The starting design is an 81-residue helical minibinder that lays its first two helices against the target, a four-helix bundle protein from Bacteroidota.

Target sequence: MTFEFSLKIIALSEELRAIHKYEMASQIFRSGTSIGANIMEAQNAESKADFIYKFKRSAKESDEFHYWLKLCEASDLHPNPSKEVHSELRSISLIISKIISSSKKG

Starting design: MSREELFEEFGELVLEAIQGFYGRFIEKGEDSLSPEEKEELIEAVEALEDFAELMEEEGLEELAEQARELARRIREVLRRQ

Structure prediction before any mutation:
């Protein structure tokens, strides 16, 4: 479980709640923490297809989390995510993509 | 907390997932692999080598070596088939 990344997601979610953006806070928390959770589940996958599926789910959550971050940046009424969070997400997405693309099914 | 430390933590999680899933094939010993299982292990070796290259590019040489060692162990299983 990626502890430090999760702490940054929690902090962003708390900032959004402090300015009453509860739905966005909830979506950021859910999608962000799901990235690592799906990778953790992959180690217990029952088949190669299930293993890759869990990585694909992680990639989907990464794309959704990225979308929410873009919305935060586009609005003067939301806290701006740190450049560090964007960099970490890009690095995380790159790792996930490498595993998926090395599969002939991915 | 530096970016490299956080990237390293996620890389460790991914490698752990790969080890957890594919480790049973390394430990099978005498069992023959189906053609499908062989193809899956070949793909796993390729994924691990791509992962190792990415880790090395990011300065995470220890993770890269761990990934290459896992790939080597999987190749040994394949050679015995």
């Amino acid at each position: 479980m990626t502890f430090e990344f999760s702490l940054k997601i929690i902090a962003l979610s708390e900032e959004l709640r402090a300015i009453h953006k509860y739905e966005m806070a909830s979506q950021i928390f859910r999608s962000g923490t799901s990235i690592g959770a799906n990778i953790m589940e992959a180690q217990n996958a029952e088949s190669k297809a299930d293993f890759i599926y869990k990585f694909k789910r992680s990639a989907k959550e990464s794309d959704e989390f990225h979308y929410w971050l873009k919305l935060c940046e586009a609005s003067d009424l939301h806290p701006n995510p740190s450049k560090e969070v964007h960099s970490e997400l890009r690095s995380i997405s790159l790792i996930i993509s490498k595993i998926i693309s090395s599969s002939k099914k991915g | 907390m530096s970016r490299e430390e956080l990237f390293e933590e996620f890389g460790e999680l991914v490698l752990e997932a790969i080890q957890g899933f594919y480790g049973r094939f390394i430990e099978k010993g005498e069992d023959s692999l189906s053609p499908e299982e062989k193809e899956e292990l070949i793909e796993a070796v390729e994924a691990l080598e791509d992962f190792a290259e990415l880790m090395e590019e990011e300065g995470l040489e220890e993770l890269a070596e761990q990934a290459r060692e896992l790939a080597r162990r999987i190749r040994e299983v394949l050679r015995r088939q």

On binder helix 1, F7, F10, L13, V14 and A17 cover a largely hydrophobic surface that includes target I35, I39, F55, I92, I95 and I99, while F21 lies against target A45, S47, K48 and F51. Helix 2 adds a salt bridge from E43 to target K48 and a hydrogen bond from D50 to target S102. All structures and outcomes here come from a structural model and, however plausible, remain untested predictions.

Each step makes substitutions in the binder and is compared with the current lead, initially the starting design.

Step 1, F10→W + A47→I, is expected to help. The larger ring at position 10 keeps target I35, I39 and I92, gives up I95 and I96, and reaches T2, F5 and G36. On helix 2, isoleucine rests against target I99 and S102, which alanine only grazed. Both plausibly bury more surface, though their shares cannot be separated. This becomes the current lead.

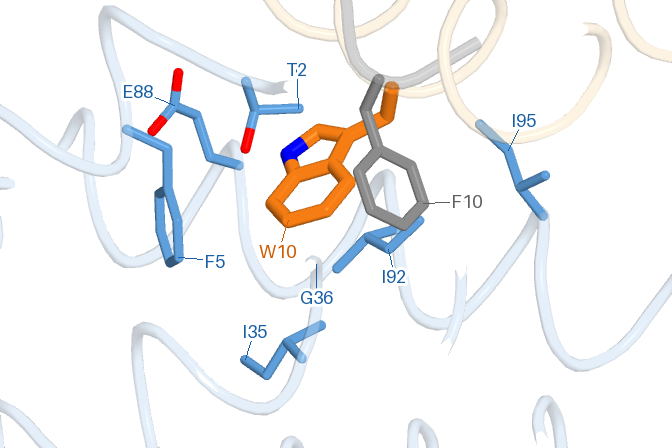
F10→W among target F5, I35, G36 and I92, with the old side chain gray, the new one orange and target residues blue. In every panel, a dashed line is a polar contact in that particular model; the description keeps to bonds found in a majority of the models.

In step 2, F7→L + F21→P is expected to hurt badly, and the model can no longer place the binder reliably. F7 lay across target S91, L94 and I95. F21 covered the patch around target F51 and made a backbone hydrogen bond with target Q43. Proline lacks both the aromatic ring and a backbone NH, and tends to bend helices, although the leucine may also contribute.

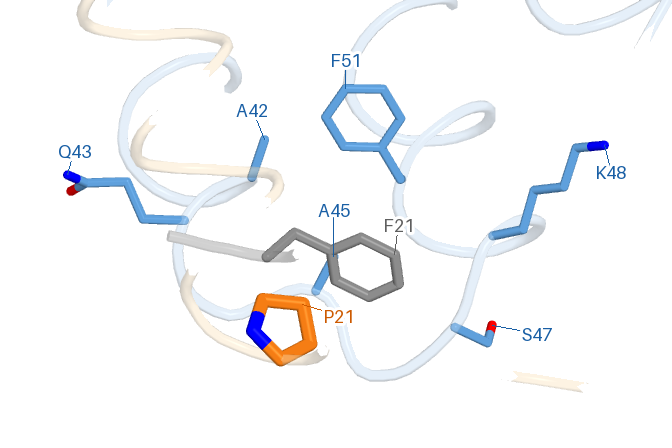
F21→P beside target Q43, A45, S47, K48 and F51.

Step 3 tries G20→N + D50→N, with little change expected. N20 hydrogen bonds to target Q43, but the backbone bond from binder F21 to that residue disappears, so the two may cancel. N50 keeps aspartate's contacts with target K98 and S102, including the hydrogen bond to the serine, which evidently needs no charge. Neither is kept.

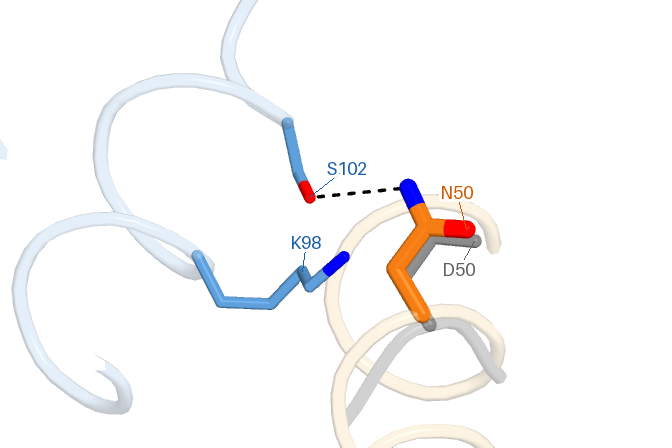
D50→N next to target K98 and S102.

W10→M + R24→H, step 4, is expected to hurt. Methionine touches target F5, I92 and I95 but abandons T2, I35, G36 and I39, suggesting that a slim chain cannot fill the space of a broad ring. Position 24 loses only a marginal contact with target Q43, making W10 the likelier source of the loss. The current lead stays.

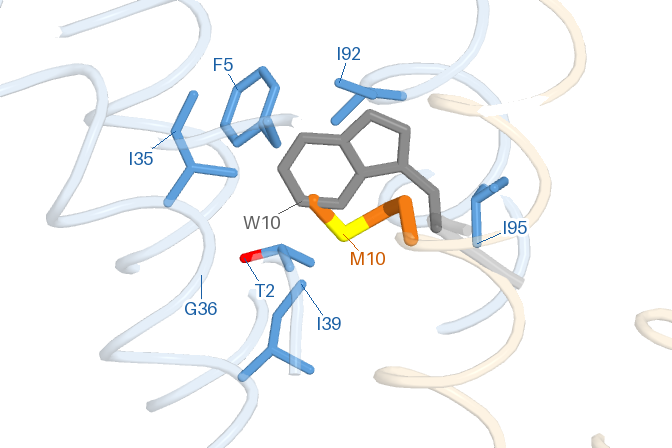
W10→M among target F5, I35, I39, I92 and I95.

No real difference is expected from step 5, M1→I + E9→P. The binder's first residue shifts from target E4 to E84. Proline removes a negative charge near target E4 and E88 and touches target M1 instead. Relief from repulsion might offset a cost to the helix, but the pair is not adopted.

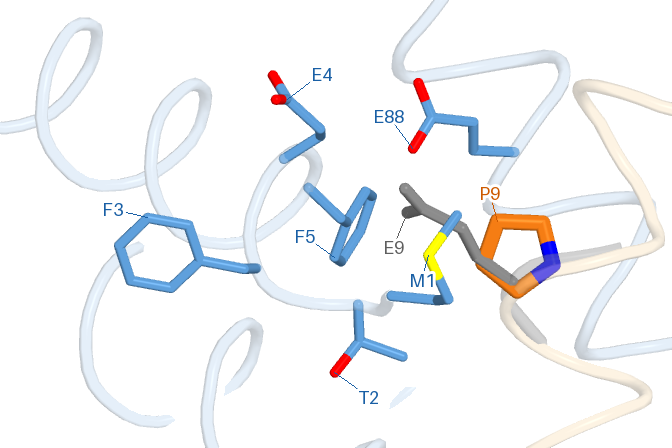
E9→P near target M1, T2, E4 and E88.

Step 6, E46→R alone, is expected to help. Glutamate only brushed target K104, whereas arginine hydrogen bonds to the backbone of target S102 and lies along K105. A long hydrogen-bond donor probably suits the exposed carbonyls at the end of this target helix, despite the neighboring lysines. Binder W10 also gains a hydrogen bond to target E88. The current lead now carries W10, R46 and I47.

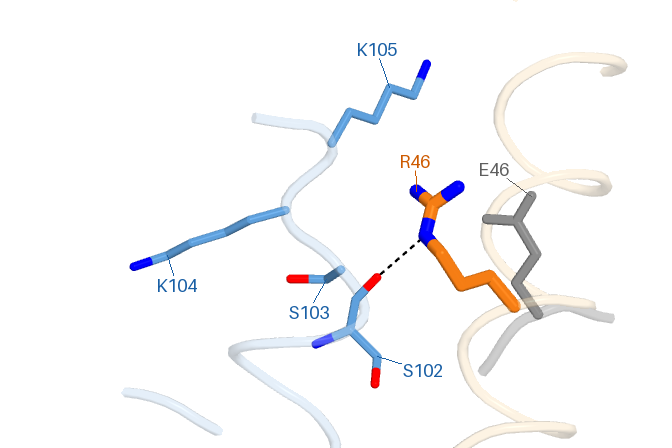
E46→R beside target S102, S103, K104 and K105.

The pair in step 7, W10→F + V14→S, is expected to hurt. Phenylalanine retains most of tryptophan's neighbors but loses target T2 and E88, and has no ring NH to donate. Serine hardly reaches target I39, F55, I95 and I99, which valine sat against, and puts a hydroxyl in oily surroundings. Either could be responsible, and both are dropped.

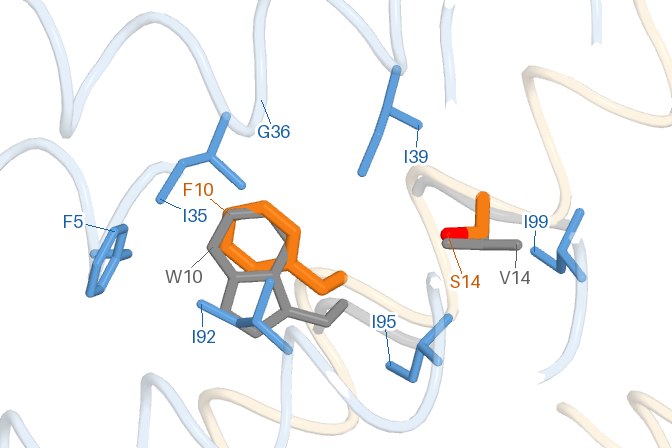
W10→F + V14→S among target F5, I35, I39, I92, I95 and I99.

Step 8 combines I18→R + I47→V and is expected to hurt severely, leaving no dependable binding arrangement. I18 touched target F51, and I47 met target I99, S102 and S103. A charged arginine may fit poorly beside the aromatic ring, and valine has less reach, but neither explanation can be checked without a trustworthy complex.

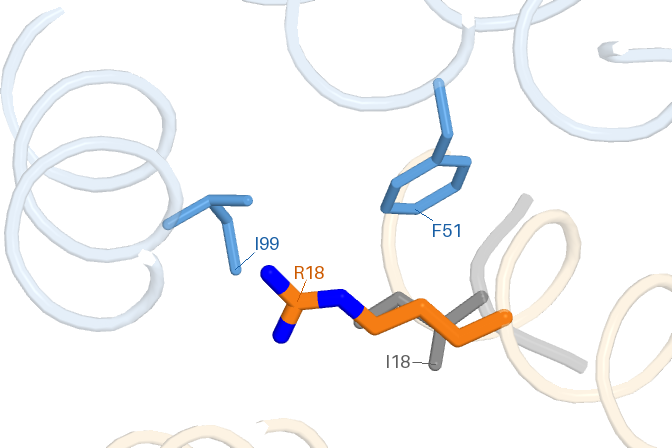
I18→R near target F51 and I99, with the variant overlaid on the earlier design's pose.

With E43→K + R46→A, step 9 is expected to hurt. The salt bridge to target K48 gives way to two positive charges side by side. Alanine, meanwhile, loses arginine's hydrogen bond to target S102 and its contact with K105. Both remove polar links from helix 2, and the current lead keeps E43 and R46.

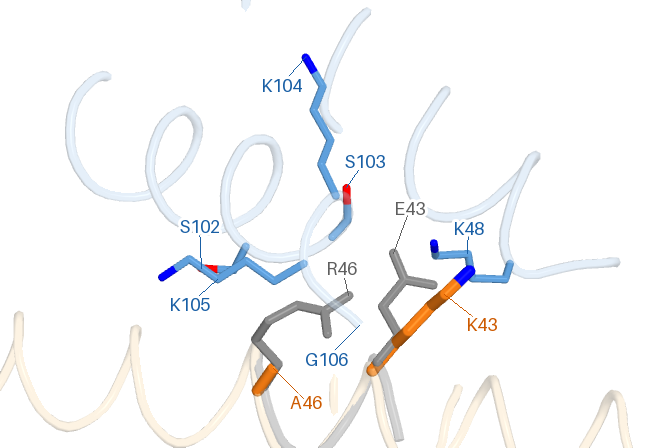
E43→K + R46→A near target K48, S102 and K105.

Step 10, L13→Q + A17→V, is expected to hurt greatly, and the binder's position becomes uncertain. Both original residues touched target I39, and L13 also touched M40. Glutamine brings a polar amide to this hydrophobic ridge, while valine may crowd a spot that alanine fitted. Their effects are not separable.

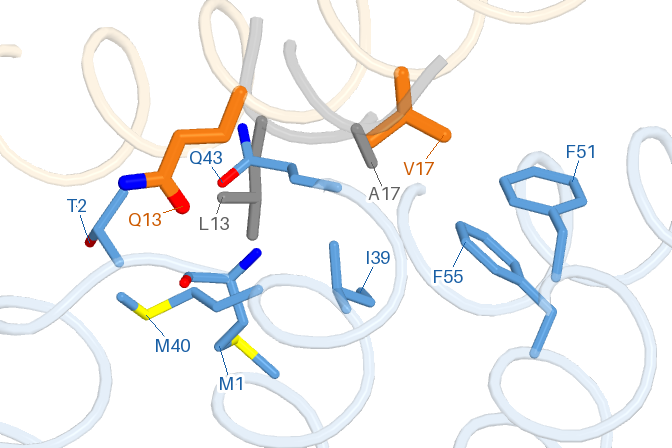
L13→Q + A17→V near target I39, M40, Q43 and F55.

P35→E, in step 11, is expected to make essentially no difference. Neither residue makes lasting contact with the target, consistent with a position outside the interface. Proline is retained.

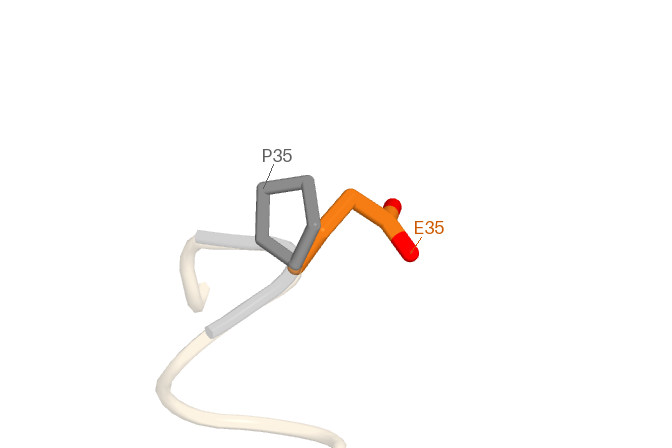
P35→E, with no target residue close enough to be drawn.

Step 12, R3→K + F21→P, is expected to hurt a great deal, with no reliable placement of the binder. R3 sat near the like-charged target R90, and lysine preserves that charge. F21→P again removes the ring that covered target A45, S47, K48 and F51. As the substitution shared with step 2, it is the main suspect, though it is never tested alone.

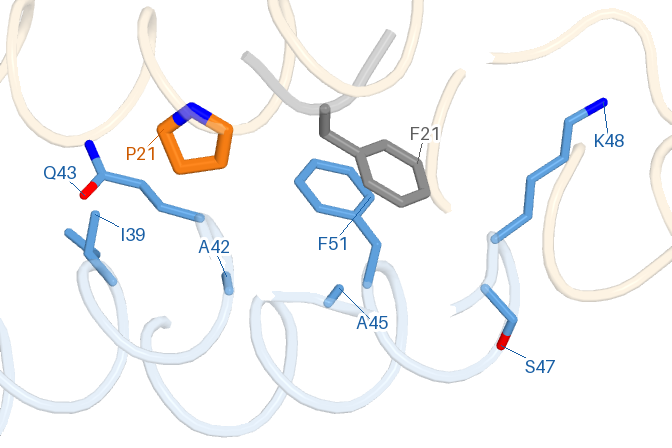
F21→P near target A42, Q43, K48 and F51.

In step 13, F7→L + W10→A is expected to hurt heavily. Leucine keeps target S91 and I95 but loses L94. Alanine touches only target I92, vacating the space beside F5, I35, G36 and I39 and losing the hydrogen bond to E88. Shrinking both aromatics probably leaves a hollow in the interface.

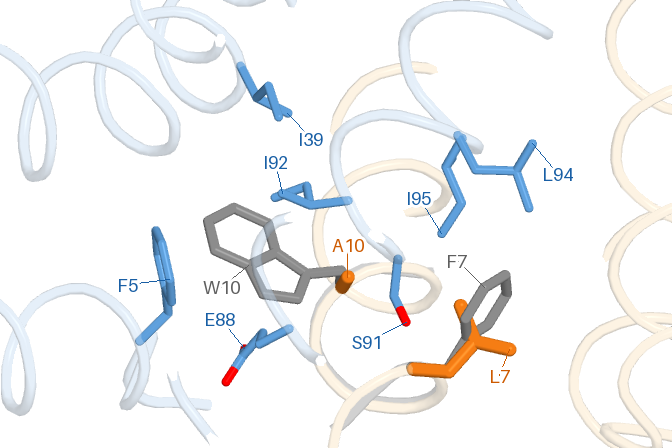
F7→L + W10→A among target F5, I39, S91, I92, L94 and I95.

I47→Q, step 14, is expected to hurt. Glutamine hydrogen bonds to the backbone of target I99 and still touches S102, but loses isoleucine's snug contact with I99 and S103. Binder W10 also parts from target E88. Hydrophobic contact seems worth more here than the new hydrogen bond, and I47 stays.

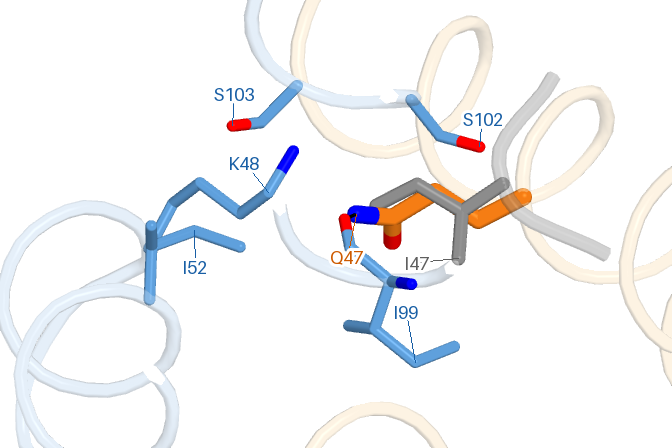
I47→Q beside target I99, S102 and S103.

Step 15, F21→L + E39→Q, is expected to hurt substantially. Leucine holds on to target S47 and F51 but loses Q43, A45 and K48, along with the backbone hydrogen bond. Binder W10 loses target F5 and its bond to E88. Binder position 39 stays clear of the target in both forms, so the missing ring is the likelier cause.

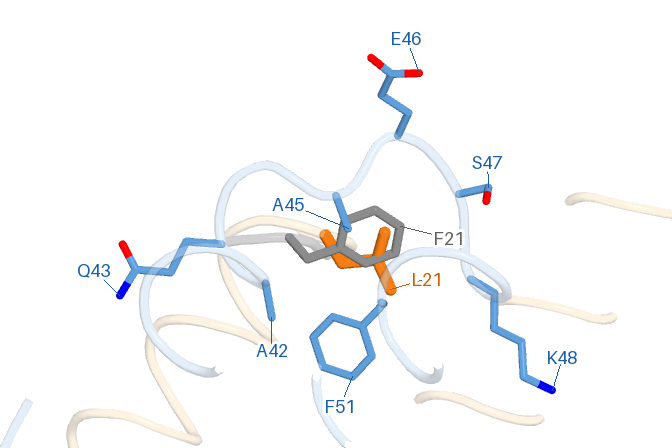
F21→L among target Q43, A45, S47, K48 and F51.

A single substitution, G20→D, is expected to hurt sharply in step 16, where the model finds no convincing complex. Glycine only skimmed target Q43. Since the similarly sized asparagine was tolerated alongside D50→N in step 3, the negative charge seems a likelier problem than bulk, though the contacts do not show why.

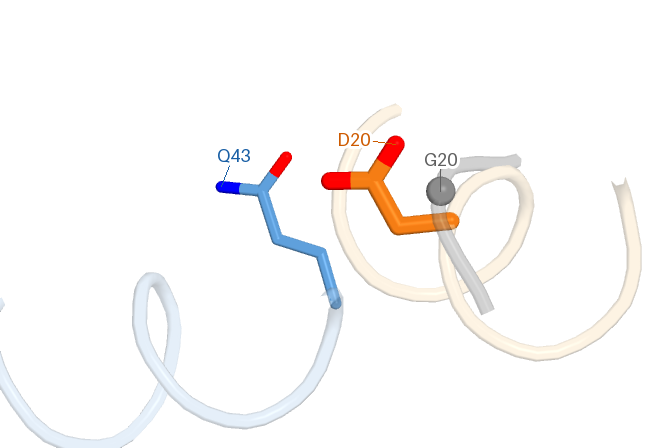
G20→D near target Q43, with the variant overlaid on the earlier design's pose.

Step 17, L13→P, is expected to hurt. Leucine rested on target I39 and M40, while proline scarcely reaches I39 and leaves M40. Binder W10 also loses target E88, perhaps because a mid-helix proline disturbs the preceding turn. L13 is kept.

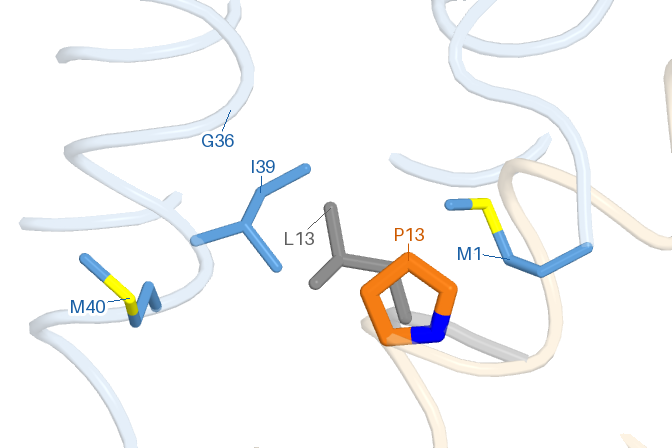
L13→P beside target G36, I39 and M40.

V14→L, step 18, is expected to hurt considerably. Leucine meets the same target residues as valine, I39, F55, I95 and I99, so its own contacts do not explain the result. Binder W10, however, loses target F5 and its bond to E88, hinting that the longer side chain nudges the helix out of place. Valine stays.

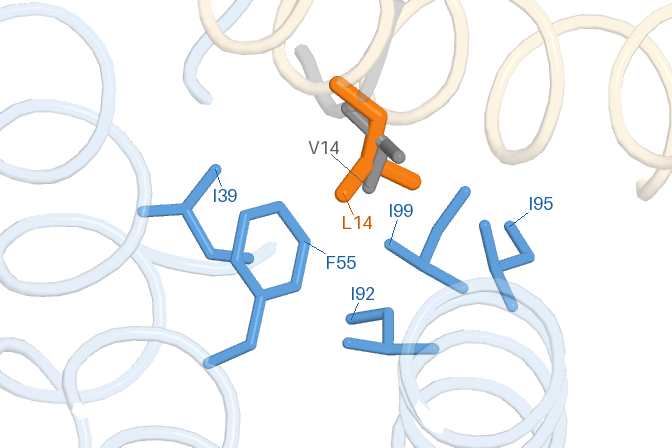
V14→L among target I39, F55, I95 and I99.

Step 19, L6→I + E40→V, is expected to help greatly. Leucine touched only target E88, whereas isoleucine also reaches S91 and I92, and binder M1 settles against target F5 and E88. Valine keeps the contact with target K48 despite shedding the negative charge. W10 loses target T2 and its hydrogen bond to E88, so that bond appears dispensable. A closer fit at the start of helix 1 may explain the gain, but neither substitution is isolated. Both are kept.

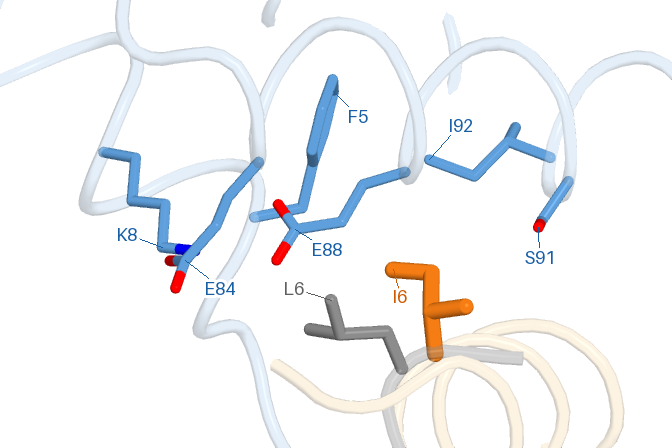
L6→I near target F5, E88, S91 and I92.

This last lead is the best design overall. It carries L6→I + F10→W + E40→V + E46→R + A47→I and is predicted to bind far better than the starting design, with a confidently modelled interface.

Final design: MSREEIFEEWGELVLEAIQGFYGRFIEKGEDSLSPEEKEVLIEAVRILEDFAELMEEEGLEELAEQARELARRIREVLRRQ

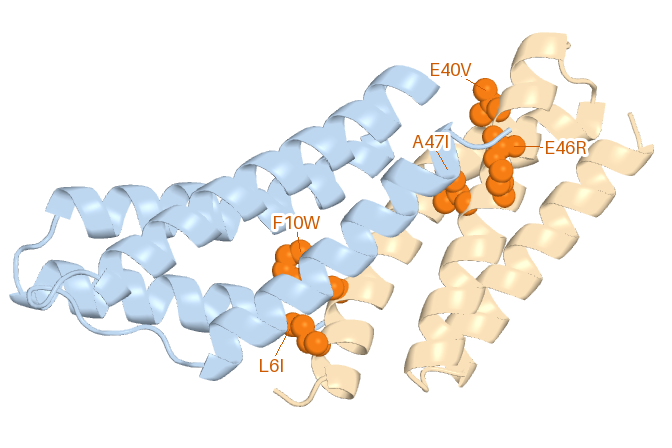
The whole final complex, with the target pale blue, the binder pale orange and side chains that differ from the start as orange spheres.

Against this target, the predictions favor a well-fitted hydrophobic face on binder helix 1. Its anchors are large aromatics: tryptophan at 10, between target F5, I35, I39 and I92, and phenylalanine at 21, over the patch from target Q43 to F51. Between them, position 13 suits leucine against target I39 and M40, and position 14 suits a compact valine against target F55, I95 and I99. Binder I6, F7, A17, I18 and V40 belong to the favored design, though each was changed only in combination.

On helix 2, the predictions favor isoleucine at 47 against target I99 and arginine at 46 to hydrogen bond with the target backbone near S102. An acid at 43 pairs with target K48, and position 50 appears to accept aspartate or asparagine beside target S102.

They argue against smaller side chains at 10 or 21, proline at 13 or 21, leucine at 14, aspartate at 20, and polar residues on the hydrophobic contacts. A positive charge facing target K48 also looks unfavorable.